Designing a minibinder for a GCN5-related N-acetyltransferase

The target is a GCN5-related N-acetyltransferase from Catenulispora.

Target sequence: MGKVSYRYAHIEDLDAPTIYALLRLRQEVFIVEWGSSHLDIDGRDTEPSSVHLWAERDGDVLAAVRVVQESDDTLRIERLATRFGARGRGIAGRLLDYAVKMAGERRLLIDVPTALEPWAERFGFARAGDPFIAEGVQQVTMTH

Starting binder sequence: RRRARRRVSADGEEYLEAELDYDELAELMSETVGEPGGVYDIELDEDDEDADPEDRRYRIRLIPRRRRQ

All structures and outcomes here are computed predictions, and none has been tested by experiment.

1. What does the binder replacement G34D do to binding? Prediction: Improvement. The loop glycine's backbone hydrogen bond to target His10 gives way to a salt bridge between Asp34 and target Arg106. The charge pair apparently outweighs that loss, along with the loss of binder Ser30's backbone bond to Arg106 and binder Tyr58's contact with target Tyr98. This variant becomes the incumbent, the best design so far and the base for further replacements.

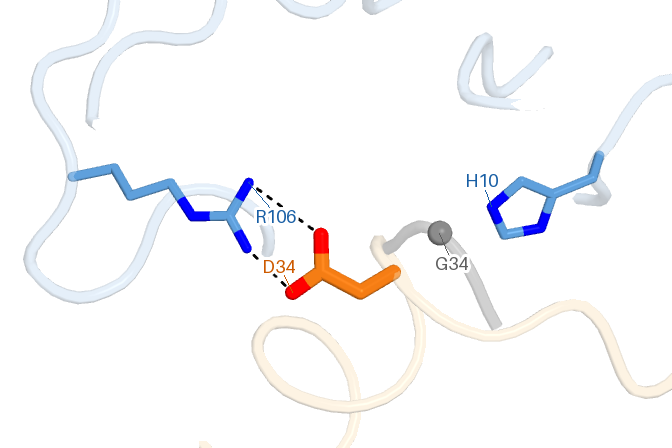
G34D beside target His10 and Arg106, with the old side chain gray, the new one orange and target residues blue. In every panel, a dashed line is a polar contact in that particular model; the text goes by what most predictions agree on, which may be fewer bonds.

2. Is binding preserved in the M29F+Y40R variant? Prediction: No, it is greatly reduced. In the incumbent, Met29 of helix 1 nestles among target Tyr8, Tyr98, Lys101 and Met102, while binder Tyr40 in strand 3 pairs its backbone with Tyr8 and rests against it. The variant cannot be placed reliably on the target. A rigid ring may fit poorly where flexible methionine sits, or arginine may be a poor substitute for tyrosine.

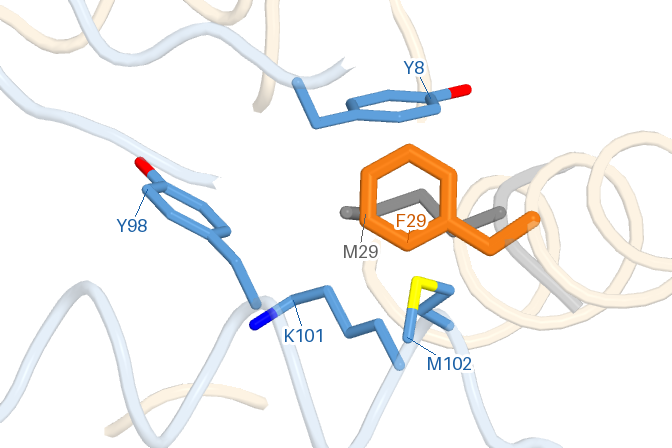
M29F among target Tyr8, Tyr98, Lys101 and Met102.

3. Which binds more strongly, L25E+D34Q+E35H+R65K or the incumbent? Prediction: The incumbent, by far. No dependable binding arrangement emerges. L25E puts a charge where the helix's leucine lies against target Lys101, and D34Q removes the charge that pairs with target Arg106. Either could hurt, as could the loop replacements at 35, near target His10, and 65, beside target Glu12 and Asp13.

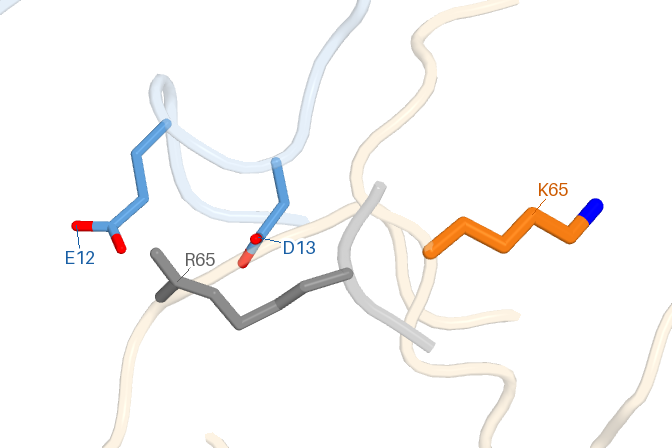
R65K near target Glu12 and Asp13, with the variant laid onto the earlier design's pose.

4. How is the binding of D41I+D48Q best characterised? Prediction: Improved binding. In strand 3, Ile41 gives up aspartate's salt bridge to target Arg7 but still lies against that residue, perhaps suiting the hydrocarbon part of its side chain. Binder Ile42 gains contact with target Tyr6, while binder Gly37 loses its bond to target Asp13. Loop position 48 makes no lasting contact before or after, so D41I is the likelier cause, though it is not isolated. Both replacements are carried forward.

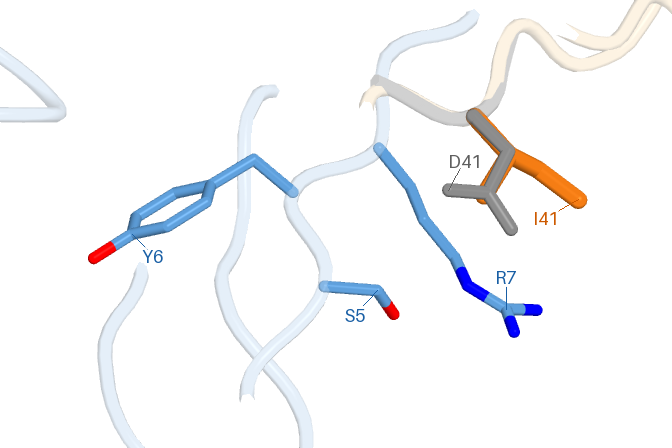
D41I beside target Ser5, Tyr6 and Arg7.

5. What is the binding outcome of S30K+Y58K? Prediction: A reduction. On the helix, Lys30 settles against target Gly104, which serine only grazes. In strand 4, Tyr58 brushes target Tyr98 and Lys101, whereas Lys58 brushes only Tyr98. These small changes explain little, although added positive charge near Lys101 may be unfavorable.

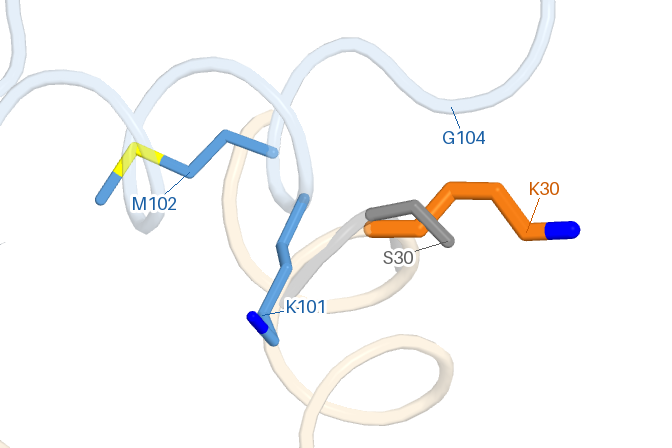
S30K beside target Lys101, Met102 and Gly104.

6. What verdict describes the effect of P36R on binding? Prediction: Decline. Like the loop proline, Arg36 rests against target His10 and Glu12, and it adds a salt bridge to Glu12 and a hydrogen bond to the backbone of target Pro48. The added contacts do not explain the result. Proline's stiffness may help hold the loop in shape.

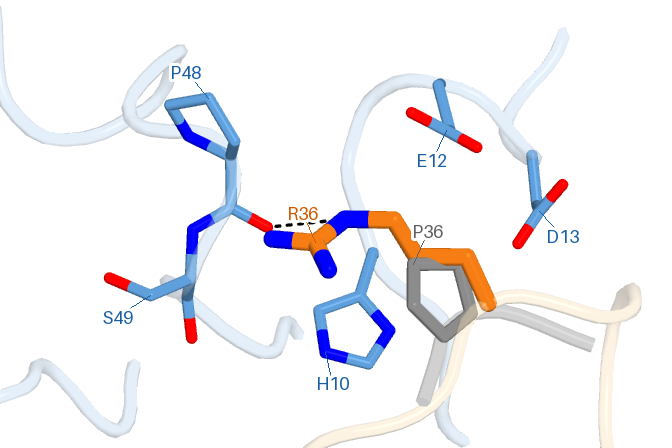
P36R with target His10, Glu12, Asp13, Pro48 and Ser49.

7. Does the G38A variant preserve binding? Prediction: Yes, essentially. In strand 3, Ala38 keeps glycine's backbone hydrogen bond to target Asp13. Binder Gly37 and Val39 gain contacts with Asp13, while binder Arg65 loses its salt bridges to target Glu12 and Asp13. The changes may offset each other, and the incumbent stays.

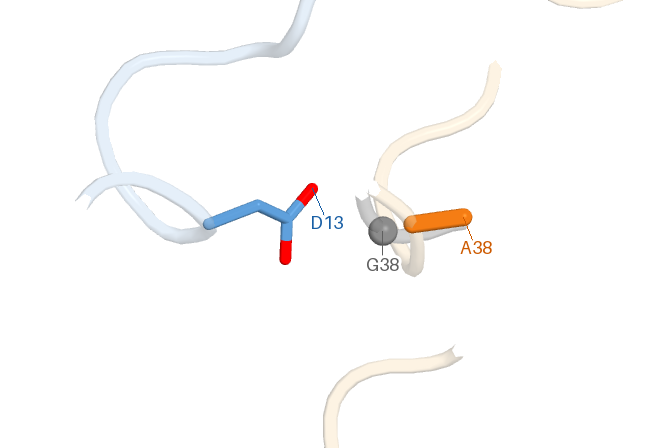
G38A beside target Asp13.

8. Between E46P and the incumbent, which binds more strongly? Prediction: Neither; they look equivalent. Binder Glu46 sits in a loop with no lasting hold on the target, and Pro46 only skims target Lys3. The loop seems to tolerate proline, but the variant is not adopted.

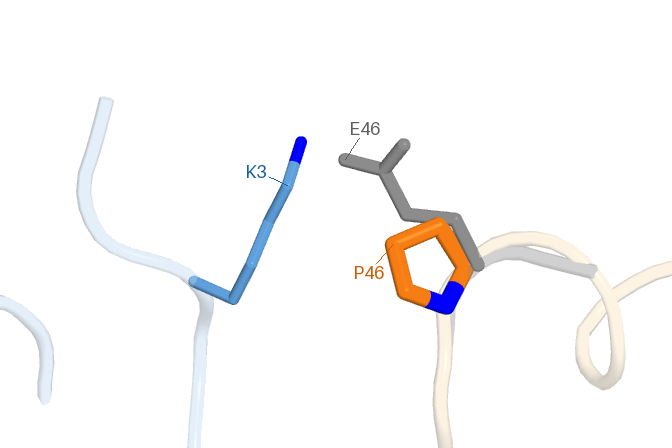
E46P near target Lys3.

9. How would you characterise binding for L25D+M29T+E35A+R65K? Prediction: Severely impaired, with no trustworthy placement on the target. The incumbent's Leu25 and Met29 cover target Tyr98 and Lys101, and shorter, more polar side chains would plausibly leave that surface poorly filled. The loop replacements, near target His10, Glu12 and Asp13, may also contribute.

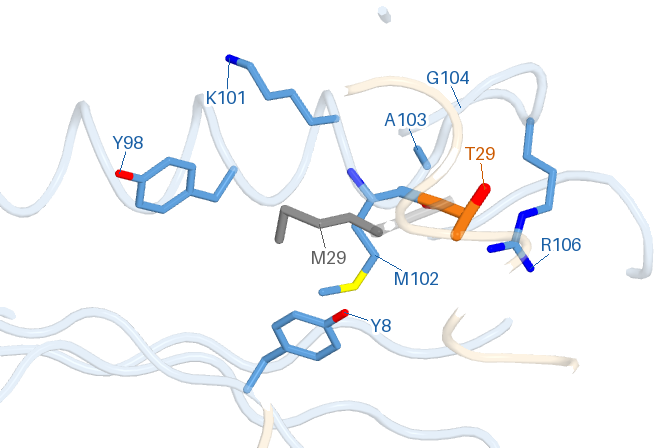
M29T with surrounding target residues, including Tyr8, Tyr98, Lys101 and Met102.

10. What happens to binding with A26E+R59K? Prediction: No meaningful shift. On the helix, Glu26 leans on target Lys101 as alanine does, forming no salt bridge despite the opposite charges. In strand 4, Arg59 lies near the similarly charged target Lys3, while Lys59 has no persistent contact. Any relief of repulsion brings no evident net gain, and the incumbent stands.

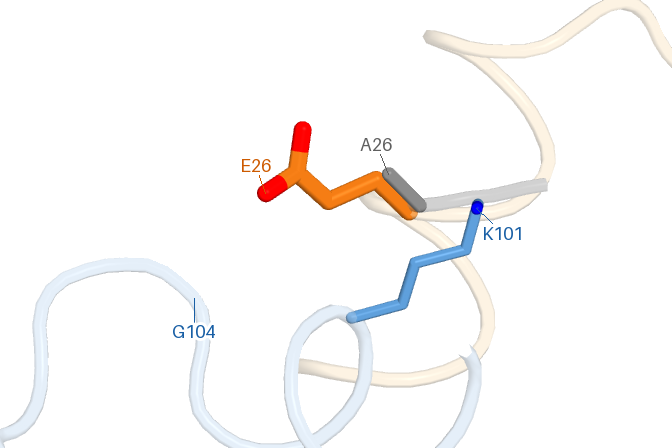
A26E beside target Lys101 and Gly104.

11. What is the binding consequence of Y22D+G38A+E46P+D52P? Prediction: Improvement. On the helix, Asp22 forms a salt bridge with target Lys101, where tyrosine simply rests against it. Pro46 now lies against target Lys3, and loop position 52 stays clear of the target. Ala38 keeps the backbone bond to target Asp13, and its neighbors again gain contacts there as binder Arg65 loses its salt bridges. Since G38A and E46P are each neutral alone, the new charge pair is a plausible cause, but loop stiffening or a joint effect is also possible. All four replacements enter the incumbent.

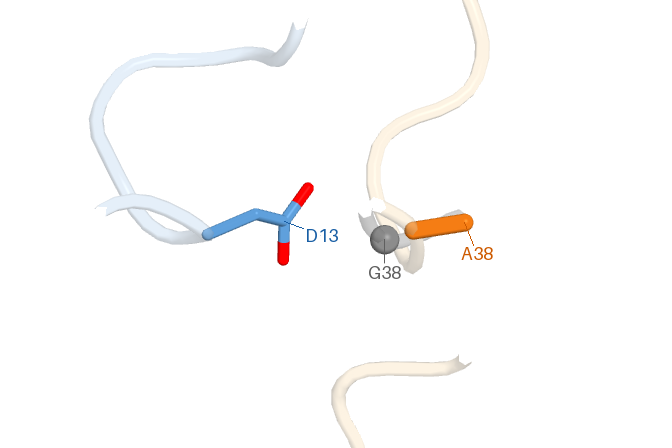
G38A next to target Asp13.

12. Is binding preserved with E35Y+V39D+R56Y+R65I? Prediction: No, it falls sharply. In strand 3, Val39 sits against target Ala9 and Asp13, whereas Asp39 brings a negative charge close to Asp13. Ile65 still touches Asp13 but lacks arginine's hydrogen bond to its backbone. The binder shifts, and its Tyr40 loses backbone pairing with target Tyr8. Repulsion at 39 is a reasonable suspect, though the other replacements cannot be excluded.

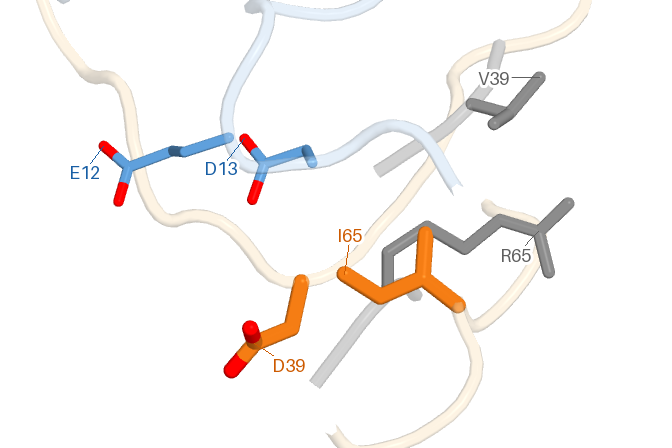
V39D and R65I near target Glu12 and Asp13, with the old binder laid onto the new pose.

13. Which is the stronger binder, S30A+T32S+V33A+D34G or the incumbent? Prediction: Neither; they appear comparable. The smaller helix residues keep the existing contacts: Ser32 hydrogen-bonds to target Tyr8, Ala33 still meets target His10 and Met102, and position 30 remains peripheral. Gly34 gives up the salt bridge to target Arg106, so the earlier benefit of Asp34 may depend on its neighbors or be offset here. The incumbent is retained.

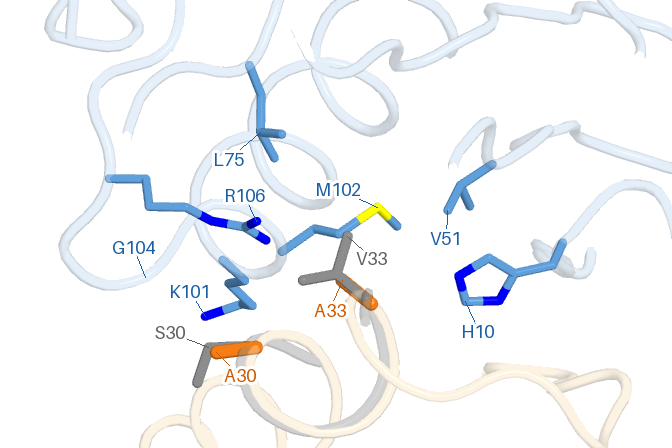
V33A and S30A with nearby target residues, including His10, Leu75, Met102 and Gly104.

14. How is the binding of P36R+D55A best described? Prediction: Greatly impaired. The binder moves, and position 36 leaves target His10 and Glu12 for a different patch. There Arg36 meets target His38, forms a salt bridge with target Asp40 and approaches the positive target Arg79. Loop position 55 makes no lasting contact either way. The new interactions apparently do not make up for the altered placement.

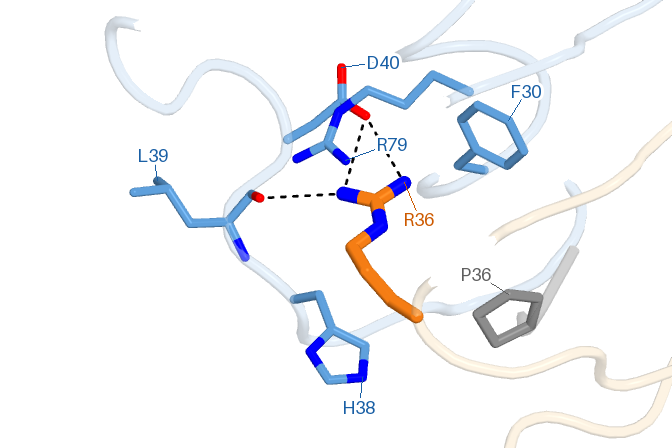
P36R near target His38, Leu39, Asp40 and Arg79, with the old binder laid onto the new pose.

15. What is the binding outcome of D55A alone? Prediction: No meaningful shift. Neither aspartate nor alanine engages the target from this loop position, and the incumbent stays. This suggests that the previous variant's loss comes from P36R or from the combination.

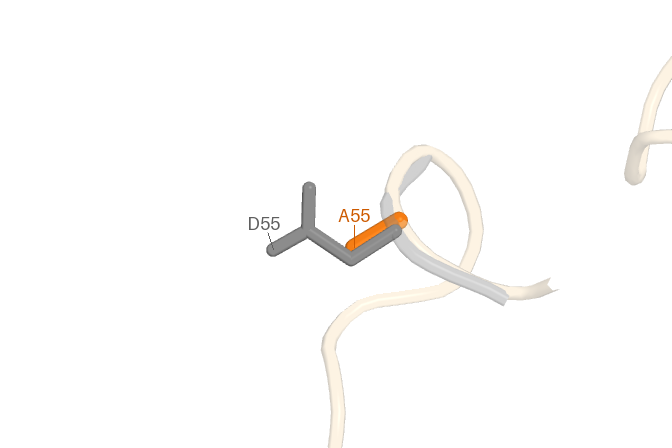
D55A, with no target residue close enough to be drawn.

16. Which verdict sums up the effect of A18M on binding? Prediction: None. Binder position 18 lies in strand 2, and the longer methionine finds no more regular contact with the target than alanine does. The replacement is not kept.

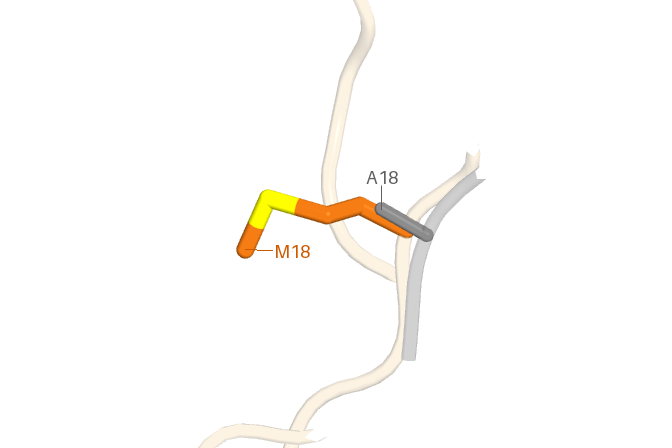
A18M, with no target residue near enough to be shown.

17. Does L25W+P36Y preserve binding? Prediction: No, it is much reduced. Trp25 still lies against target Tyr98 and Lys101, but Tyr36 loses proline's contacts with target His10 and Glu12. The binder shifts, separating its Met29 from Tyr98 and breaking the hydrogen bonds from its Thr32 to target Tyr8 and its Val33 to His10. Either bulky ring could be responsible.

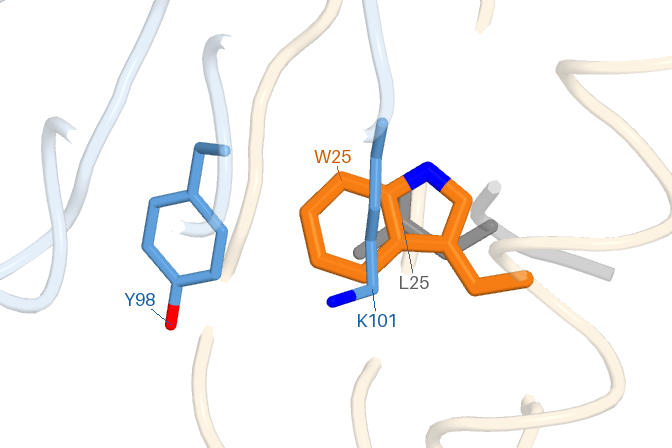
L25W beside target Tyr98 and Lys101.

18. Which binds more strongly, P36R+P64Q or the incumbent? Prediction: Neither; they look equivalent. Arg36 keeps proline's contacts with target His10 and Glu12, adds a salt bridge to Glu12 and reaches target Pro48. Position 64 in strand 4 stays out of the interface. The contacts do not explain why arginine is tolerated here, and its effect seems to depend on the rest of the sequence. The incumbent remains.

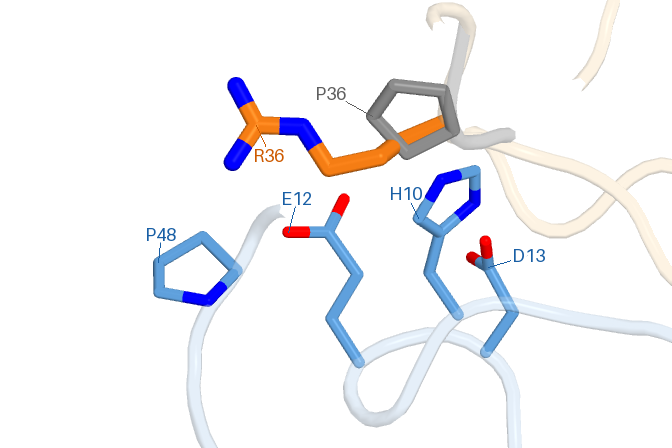
P36R with target His10, Glu12, Asp13 and Pro48.

19. How would you characterise binding for L25E+A26W+E49D+R56D? Prediction: Severely impaired, with no reliable bound arrangement. The incumbent's Leu25 and Ala26 lie against target Lys101, and its loop residues Glu49 and Arg56 sit by target Arg94. R56D might be expected to relieve repulsion there, but any benefit is hidden. A charge at 25 is again a suspect, as is the bulk of Trp26.

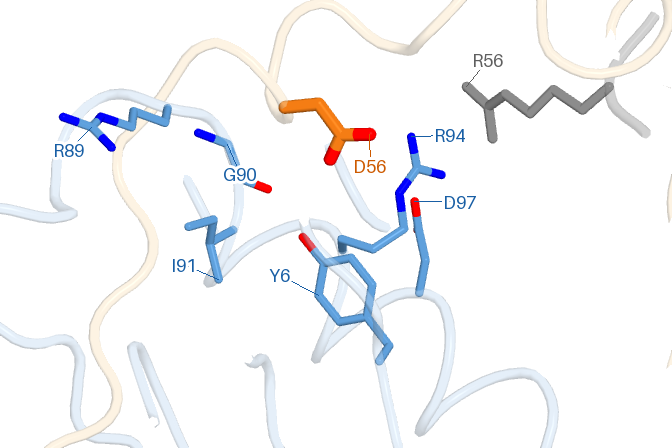
R56D with target residues including Tyr6, Arg89, Arg94 and Asp97, with the variant laid onto the earlier design's pose.

The best design overall is variant 11, which carries Y22D+G34D+G38A+D41I+E46P+D48Q+D52P relative to the start. It is predicted to bind far better than the starting design, and its interface is modelled with confidence.

Final binder sequence: RRRARRRVSADGEEYLEAELDDDELAELMSETVDEPGAVYIIELDPDQEDAPPEDRRYRIRLIPRRRRQ

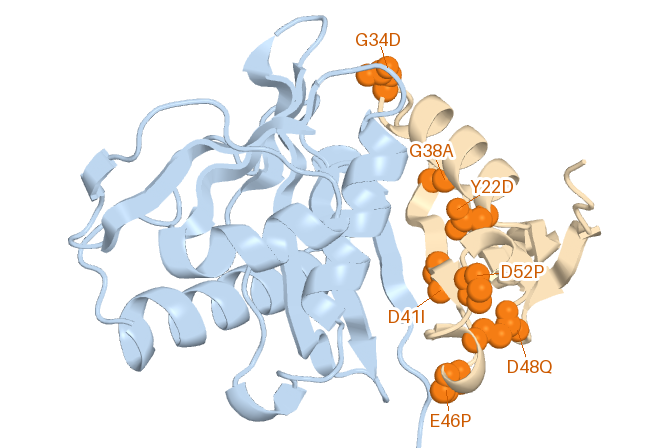
The whole final complex, with the target pale blue, the binder pale orange and side chains that differ from the start shown as orange spheres.

What does this target want from a binder? The predictions favor a paired strand beside a helix with a nonpolar face. Binder Tyr40 and Ile42 pair their backbones with target Tyr8 and Tyr6, while binder Leu25, Met29 and Ile42 cover the surface formed by target Tyr8, Tyr98, Lys101 and Met102. Nonpolar side chains also appear to suit binder positions 39, against target Ala9 and Asp13, and 41, against target Arg7.

Around this core, the predictions favor aspartates at binder positions 22 and 34, facing target Lys101 and Arg106, although only Asp34 is tested alone and its benefit may depend on context. A small hydroxyl side chain at binder position 32 bonds to target Tyr8, and small residues at 37 and 38 offer their backbones to target Asp13. Proline is the most dependable residue tried at 36, against target His10 and Glu12.

The predictions argue against acidic or very bulky residues at binder position 25, replacing Met29, and placing an acid at 39. Every variant with such a change has much weaker predicted binding, though each carries other replacements too. An extra salt bridge is no guarantee of a gain, and the favored designs keep both the strand pairing and the helix packing intact.